Researcher: The starting design is a three-helix minibinder of 65 residues, with this sequence: SDEIDELKEAFKDFFKNLYEVAKELSGDDGDDDITEDDLIKFLKELFGDHADIFIEIFKKIVANS

Its target is an HTH arsR-type domain-containing protein from candidate phyla bacteria: MKCTQKSDLESISNILTIVSQPNRLQIICLLNKGELCVCKITDALDLKQNLISHHLNLLKNIGLLNTRREGKNIFYSLDKATYKIFQKNIKNIFSL

Folding the sequences together gives this model.
Amino acid sequence: MKCTQKSDLESISNILTIVSQPNRLQIICLLNKGELCVCKITDALDLKQNLISHHLNLLKNIGLLNTRREGKNIFYSLDKATYKIFQKNIKNIFSL
Amino acid sequence: SDEIDELKEAFKDFFKNLYEVAKELSGDDGDDDITEDDLIKFLKELFGDHADIFIEIFKKIVANS
Repeated sequence: MKCTQKSDLESISNILTIVSQPNRLQIICLLNKGELCVCKITDALDLKQNLISHHLNLLKNIGLLNTRREGKNIFYSLDKATYKIFQKNIKNIFSL
Repeated sequence: SDEIDELKEAFKDFFKNLYEVAKELSGDDGDDDITEDDLIKFLKELFGDHADIFIEIFKKIVANS
């Protein structure tokens, strides 16, 4: 069920808050080039894997990431559909 | 309304955090400010083809200040 305009504003604000954290911005930057497993993200950012997994779960829970399982590995990628909805809502609110 | 004002503040906070991340990722150890063009470049790196909406919002917020 889709929410009203008030719910859309709250959802956008929440997404912005989650995305704006520096480590999560860095993760998004890495995933813009394609999917990566947790180990590759951990190596690129030089952070503990449990911290990276925490950030990935937060991004996935708000719908920004997809996962693909390949054997024992989980690959994360950006969810283009969710991003399109996010863009559409922003354009409507700011009359763009 | 108050929700739209909150959203504008959330975008301002987002751009402030983006600015700090861009400084860290530049690899420079200075306190030098980055330019608007540097921030726009970083938005394109973060979001690729999807950066335009963030660039438009950034310019709208800056142009209104």

How does the binder sit?

Modeller: Every structure and outcome here is computed rather than measured. The binder's first helix lays L7, F11 and F14 across a hydrophobic surface that includes target I12, L16, V19 and F94. Its second helix brings L46 and F47 to target L25, I28 and C29. Its third sets H50, I53, F54 and I57 along the target's stretch from Y83 to F94.

Researcher: Each round modifies the baseline, the best design so far, and all replacements are in the binder. What does E56->A do in the third helix?

Modeller: It is predicted to be tolerated, with no gain, so the baseline stays. The glutamate only grazes target L96, while alanine settles against it. A small nonpolar group suits a leucine neighbor, but this contact appears to count for little.

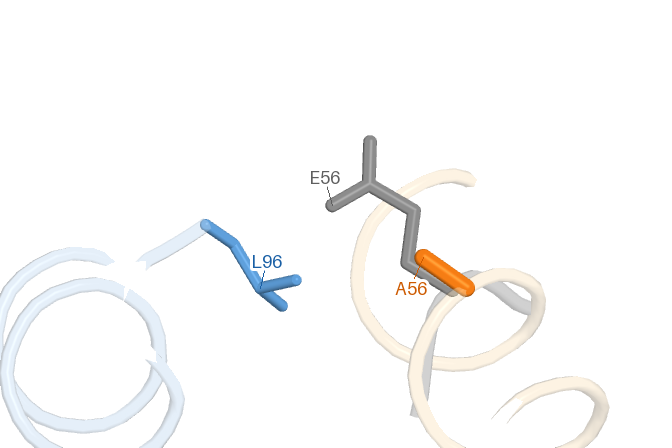
Binder E56->A beside target L96, with the old side chain gray, the new one orange and target residues blue. Each close-up shows one of several predicted models, with close polar atoms joined by dashes; the text follows the consensus of the predictions, so the two can differ.

Researcher: What about F14->V in the first helix, together with E56->K?

Modeller: The pair is computed to be unfavorable and is dropped. F14 covers target L16, V19 and S20, and the much shorter valine may be unable to span them. The variant cannot be placed reliably, though, so its contacts are unknown.

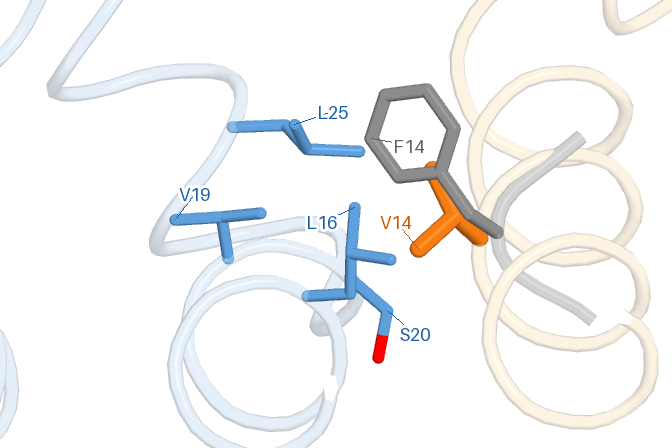
Binder F14->V with target L16, V19, S20 and L25.

Researcher: And F11->D with L18->F, both in the first helix?

Modeller: They are predicted to destabilize the complex severely. In the baseline, F11 lies among target L16, I90 and F94, and L18 meets target L25. Burying aspartate's charge would probably be costly, and phenylalanine could crowd position 18. Without a trustworthy arrangement or separate variants, I cannot divide the blame.

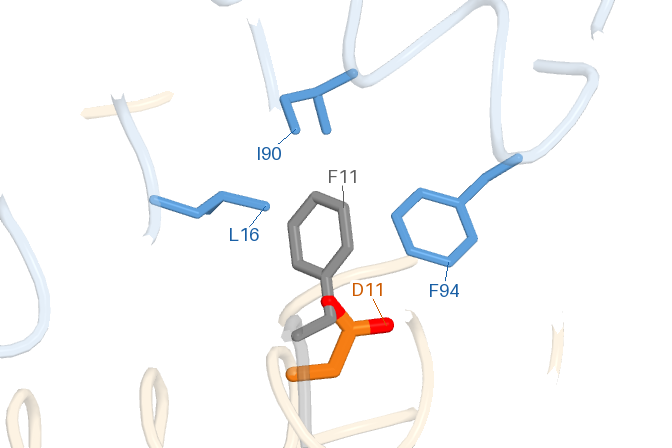
Binder F11->D with target L16, I90 and F94.

Researcher: How does A10->F fare on the same helix?

Modeller: It underperforms in silico. Alanine just brushes target S13 and L16. A rigid ring may fit poorly beside the polar serine, but the variant's placement is too uncertain to show that.

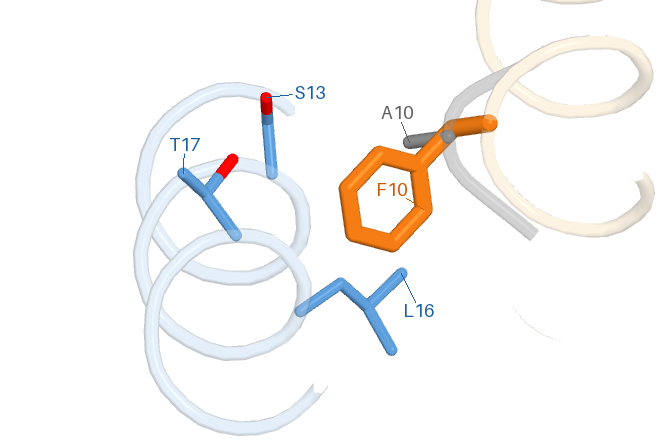
Binder A10->F with target S13, L16 and T17.

Researcher: Farther along that helix, what comes of the binder's L25->M?

Modeller: The prediction is essentially unchanged, and the baseline stands. Leucine skims target Q26, while the more flexible methionine finds no lasting partner. Elsewhere, binder L46 takes over from F47 against target I28, and binder H50 gains a hydrogen bond to target Q87, with no net benefit.

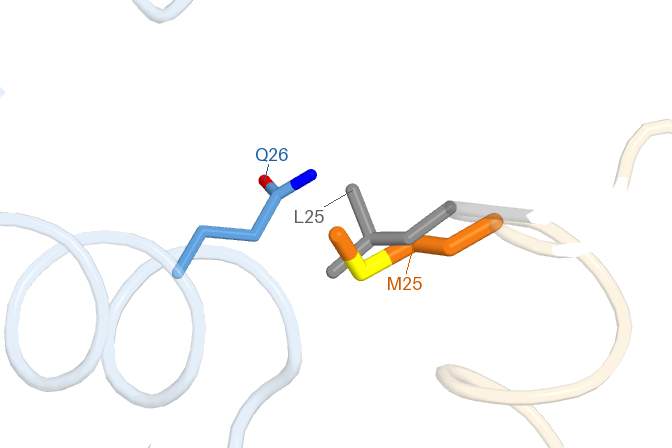
Binder L25->M near target Q26.

Researcher: Suppose the binder takes L25->N and E56->M instead.

Modeller: That comes out level in the prediction. Asparagine skims target Q26 as leucine does, and methionine only grazes target K91 and L96. Both positions seem too peripheral for their polarity to matter much.

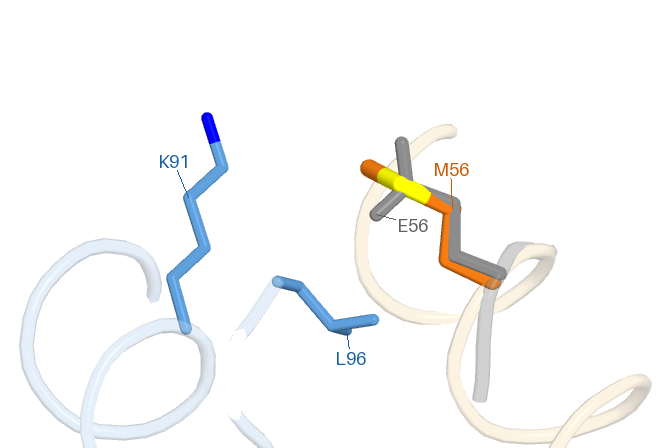
Binder E56->M near target K91 and L96.

Researcher: What does E56->K do alone?

Modeller: It is predicted to be tolerated, without improving the baseline. Lysine brushes target L96 as lightly as glutamate, so the sign of the charge seems unimportant here. This points to F14->V as the likely source of the earlier pair's loss.

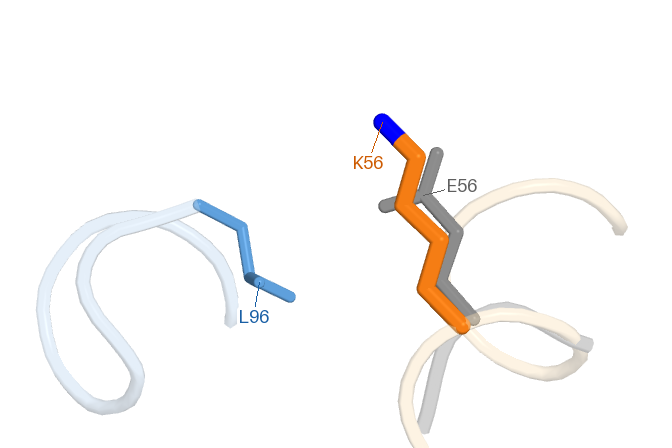
Binder E56->K near target L96.

Researcher: How about A10->K, with L46->I in the second helix?

Modeller: This combination is predicted to stabilize the complex and becomes the baseline. Where alanine hardly reaches the target, lysine rests against target S13 and hydrogen-bonds to it and to T17. A flexible chain with a polar tip plausibly suits these hydroxyl groups better than the phenylalanine did. At position 46, isoleucine keeps leucine's contact with target C29 but loses target L25 in this model. The new hydrogen bonds are an appealing explanation, although neither replacement is tested alone.

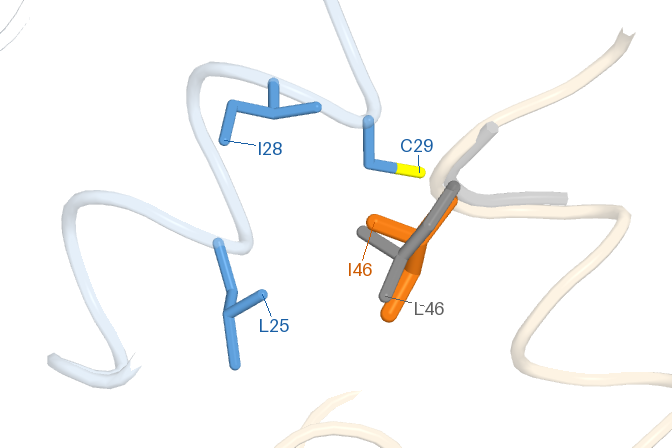
Binder L46->I with target L25, I28 and C29.

Researcher: What happens with K44->R and F47->Y in the second helix?

Modeller: They come out far behind in the prediction and are discarded. Neither lysine nor arginine at 44 engages the target consistently. F47 rests on target L25 and I28, whereas tyrosine retains only I28. I suspect its hydroxyl is unwelcome on this nonpolar patch, though the arginine could contribute.

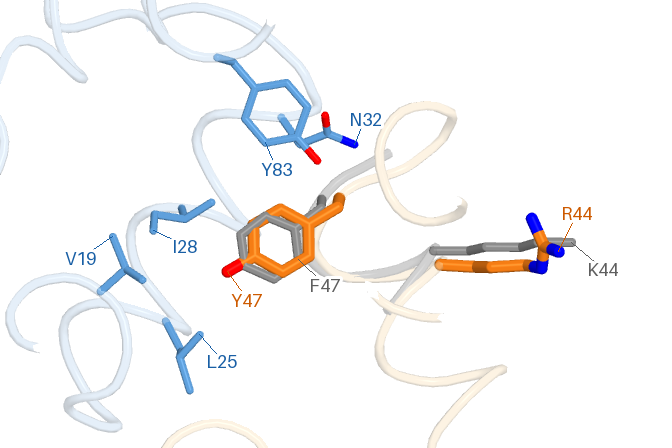
Binder F47->Y and K44->R with target V19, L25, I28, N32 and Y83.

Researcher: And F11->Y by itself?

Modeller: It is predicted to be highly damaging. Tyrosine meets the same target residues as phenylalanine, L16, I90 and F94, so the contacts do not explain the loss. The likely cost is burying a hydroxyl without a hydrogen-bond partner. A site that dislikes polar groups would also fit the aspartate result.

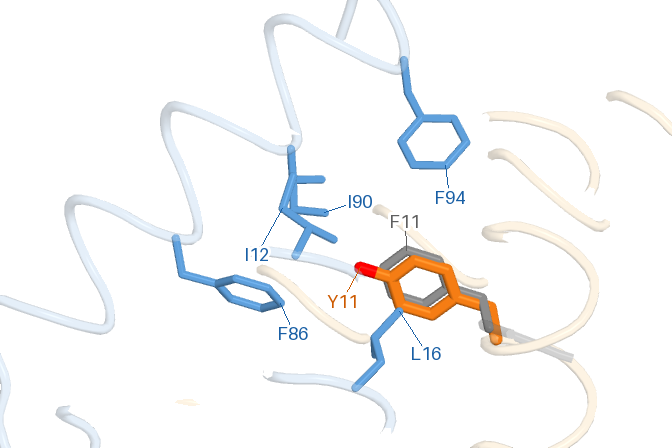
Binder F11->Y with target I12, L16, F86, I90 and F94.

Researcher: What does H50->F do at the start of the third helix?

Modeller: It outperforms the baseline in silico and is carried forward. Histidine leans on target Y83 alone. Phenylalanine keeps that partner, adds a backbone hydrogen bond to it, and reaches target L78 and K80. The larger, less polar ring probably suits a site lined by leucine, tyrosine and lysine's hydrocarbon stem. Contacts also form farther away, including binder L18 with target L25 and binder N17 with target S20.

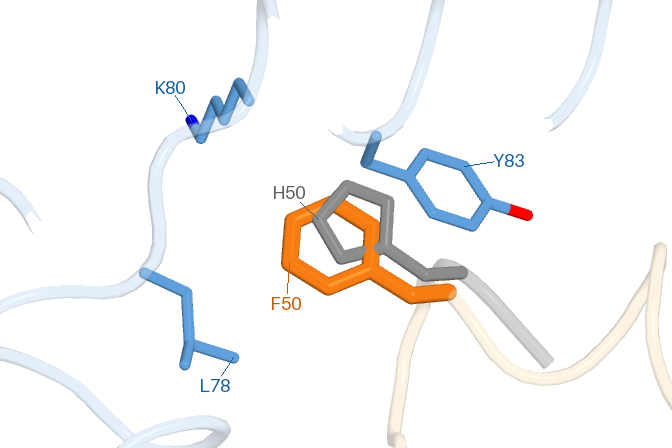
Binder H50->F with target L78, K80 and Y83.

Researcher: What about I4->R and K60->L, near opposite ends of the binder?

Modeller: Together they are computed to be favorable, and both join the baseline. I4 touches target I93, while arginine lies against target F94. K60 hydrogen-bonds to the backbone of target F94 and touches L96; leucine gives up both to rest on F94 itself. Arginine's long stem and leucine's branched tip could each help cover that aromatic residue, but their shares cannot be separated. Binder E3 also gains target I93, and binder E6 and L7 gain target L9, while a few other contacts fade.

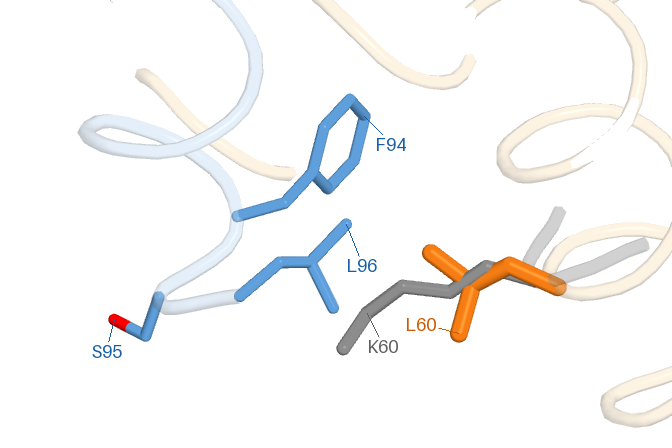
Binder K60->L with target F94, S95 and L96.

Researcher: How do E3->A in the first helix and D49->E in the loop before the third fare?

Modeller: The pair is computed to be neutral and is not kept. Alanine loosens glutamate's contact with target L9 and I93. At 49, aspartate only grazes target Y83, while the longer glutamate forms a salt bridge with target K80. The effects may cancel, or both may be small.

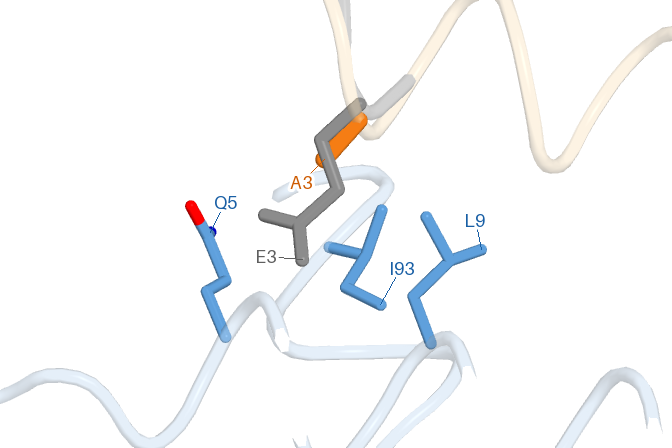
Binder E3->A with target Q5, L9 and I93.

Researcher: And E6->A with I53->V, in the first and third helices?

Modeller: These are predicted to destabilize the complex. Alanine nearly loses the contact E6 makes with target L9. I53 spans target Y83, F86, Q87, I90 and K91, but valine, one carbon smaller, keeps only Q87 and I90. Thinner packing probably explains the loss, though either position could be responsible.

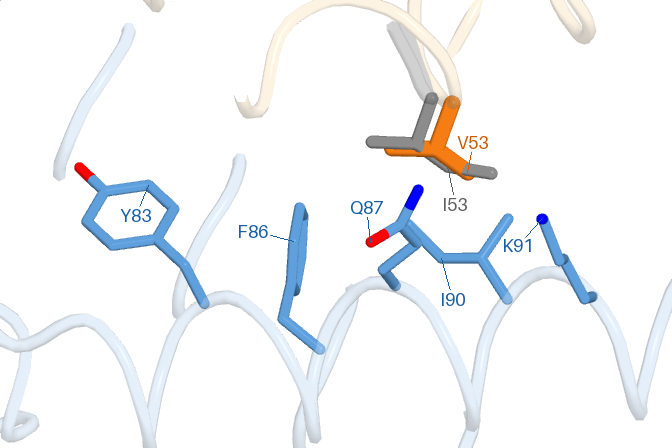
Binder I53->V with target Y83, F86, Q87, I90 and K91.

Researcher: What if E3->A is paired with F14->L?

Modeller: That design falls behind in the prediction. Alanine keeps target L9 but loses I93. Leucine meets target S20 in place of L16 and V19, which the phenylalanine covers. Binder K10 also shifts, losing its hydrogen bond to target S13 while gaining one to T17 and touching L16. Trading hydrophobic partners for a serine is a plausible cost.

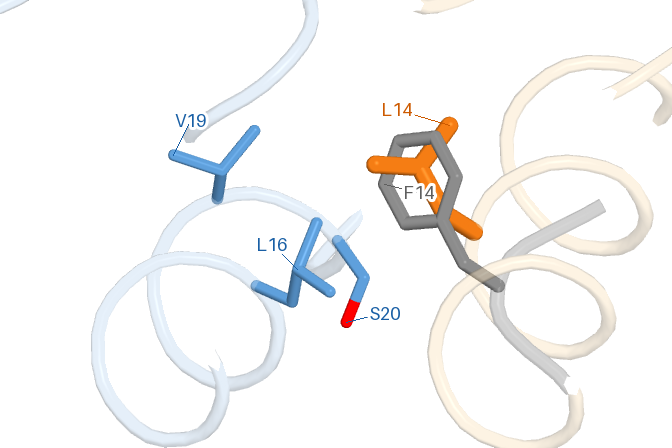
Binder F14->L with target L16, V19 and S20.

Researcher: And F14->L with L18->T?

Modeller: This pair is predicted to be tolerated, leaving the baseline in place. Leucine at 14 again exchanges target L16 and V19 for S20, and the smaller, polar threonine has only a faint contact with target L25, where L18 sits firmly. Binder K10 reaches target L16 and binder R4 gains target I93, but other contacts disappear. The contacts do not explain the even result, and they show that losing the ring at 14 need not always mean a net loss.

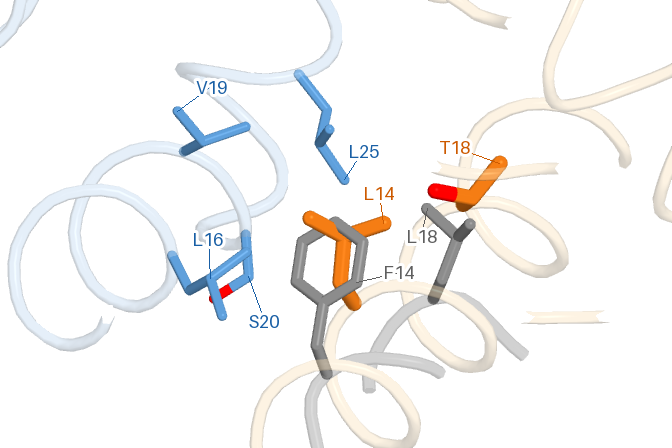
Binder F14->L and L18->T with target L16, V19, S20 and L25.

Researcher: What comes of R4->I and N17->T, both in the first helix?

Modeller: They are computed to be unfavorable. Restoring isoleucine turns arginine's contact with target F94 into a light brush with I93 and F94. Threonine nestles against target S20, Q21 and P22, but lacks asparagine's hydrogen bond to the S20 backbone. Binder E3, E6 and L7 also lose contacts with target I93 or L9. Either the missing bond or the looser start of the helix could account for it.

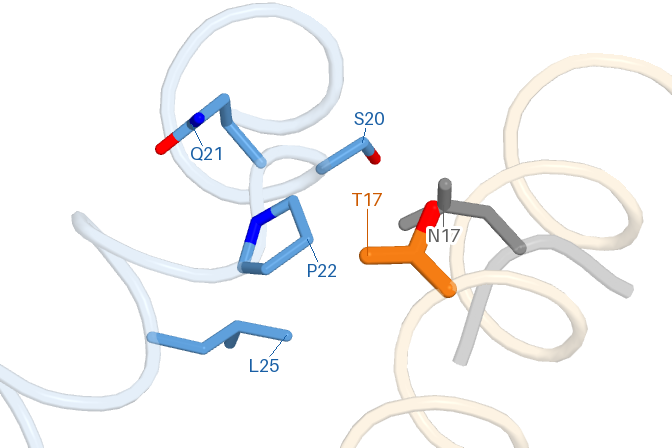
Binder N17->T with target S20, Q21, P22 and L25.

Researcher: How does the binder's L25->N do on its own?

Modeller: It makes no appreciable difference in silico and is not adopted. In this baseline, neither leucine nor asparagine there stays in contact with the target, which fits the position's earlier indifference.

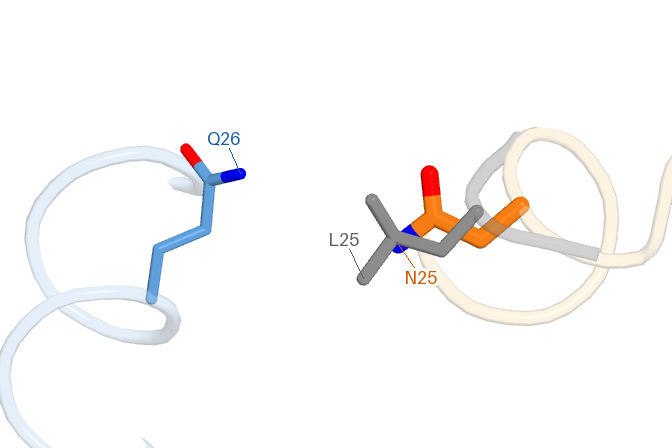
Binder L25->N near target Q26.

Researcher: And the binder's L25->N together with F14->L?

Modeller: The combination underperforms in silico. Position 25 stays clear of the target, while leucine at 14 again leaves target L16 and V19 for S20, and binder K10 loses its hydrogen bond to target S13. Since L25->N alone is neutral, F14->L is the likelier cause, although its cost evidently depends on what accompanies it.

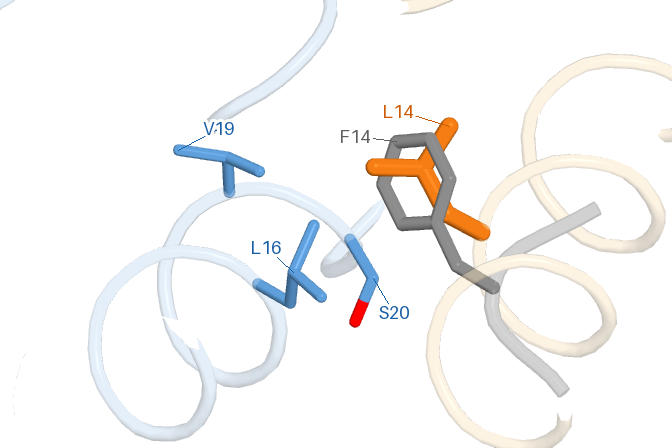
Binder F14->L with target L16, V19 and S20.

Researcher: Which design is best overall?

Modeller: It carries I4->R, A10->K, L46->I, H50->F and K60->L. It comes out far ahead of the start in the prediction, and its interface is modelled with confidence. Its sequence is: SDERDELKEKFKDFFKNLYEVAKELSGDDGDDDITEDDLIKFLKEIFGDFADIFIEIFKLIVANS

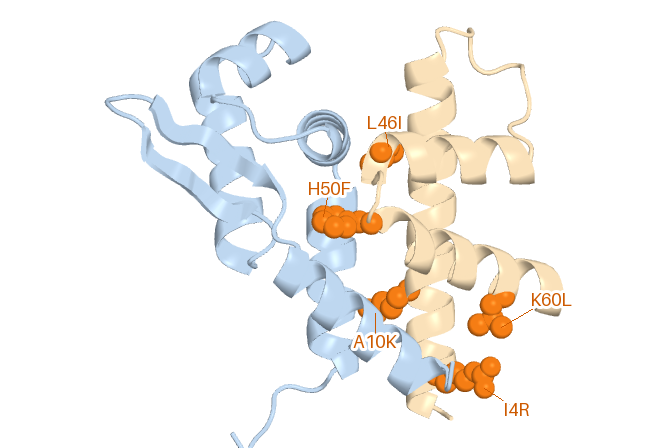
The whole final complex, with the target pale blue, the binder pale orange and the side chains that differ from the start as orange spheres.

Researcher: So what does this target want from a binder?

Modeller: The predictions favor a well-filled hydrophobic center. That means phenylalanine at binder 11 against target L16, I90 and F94, and probably at 47 against target L25 and I28. They generally prefer phenylalanine at 14 too, over target L16 and V19. The clearest single gain is phenylalanine at binder 50, beside target L78, K80 and Y83. Binder L7, F54 and I57 complete the modelled core, though none is varied.

Around that center, the evidence comes from paired replacements. It favors lysine at binder 10 near target S13, asparagine at 17 for the backbone of target S20, isoleucine at 46 and 53, and arginine at 4 with leucine at 60 against target F94. Binder positions 25 and 56 accept varied side chains without predicted benefit.

The predictions argue against polar groups at binder 11 and probably 47, even a single hydroxyl, against a bulky ring at 10, and, more tentatively, against shrinking the side chains at 14 and 53.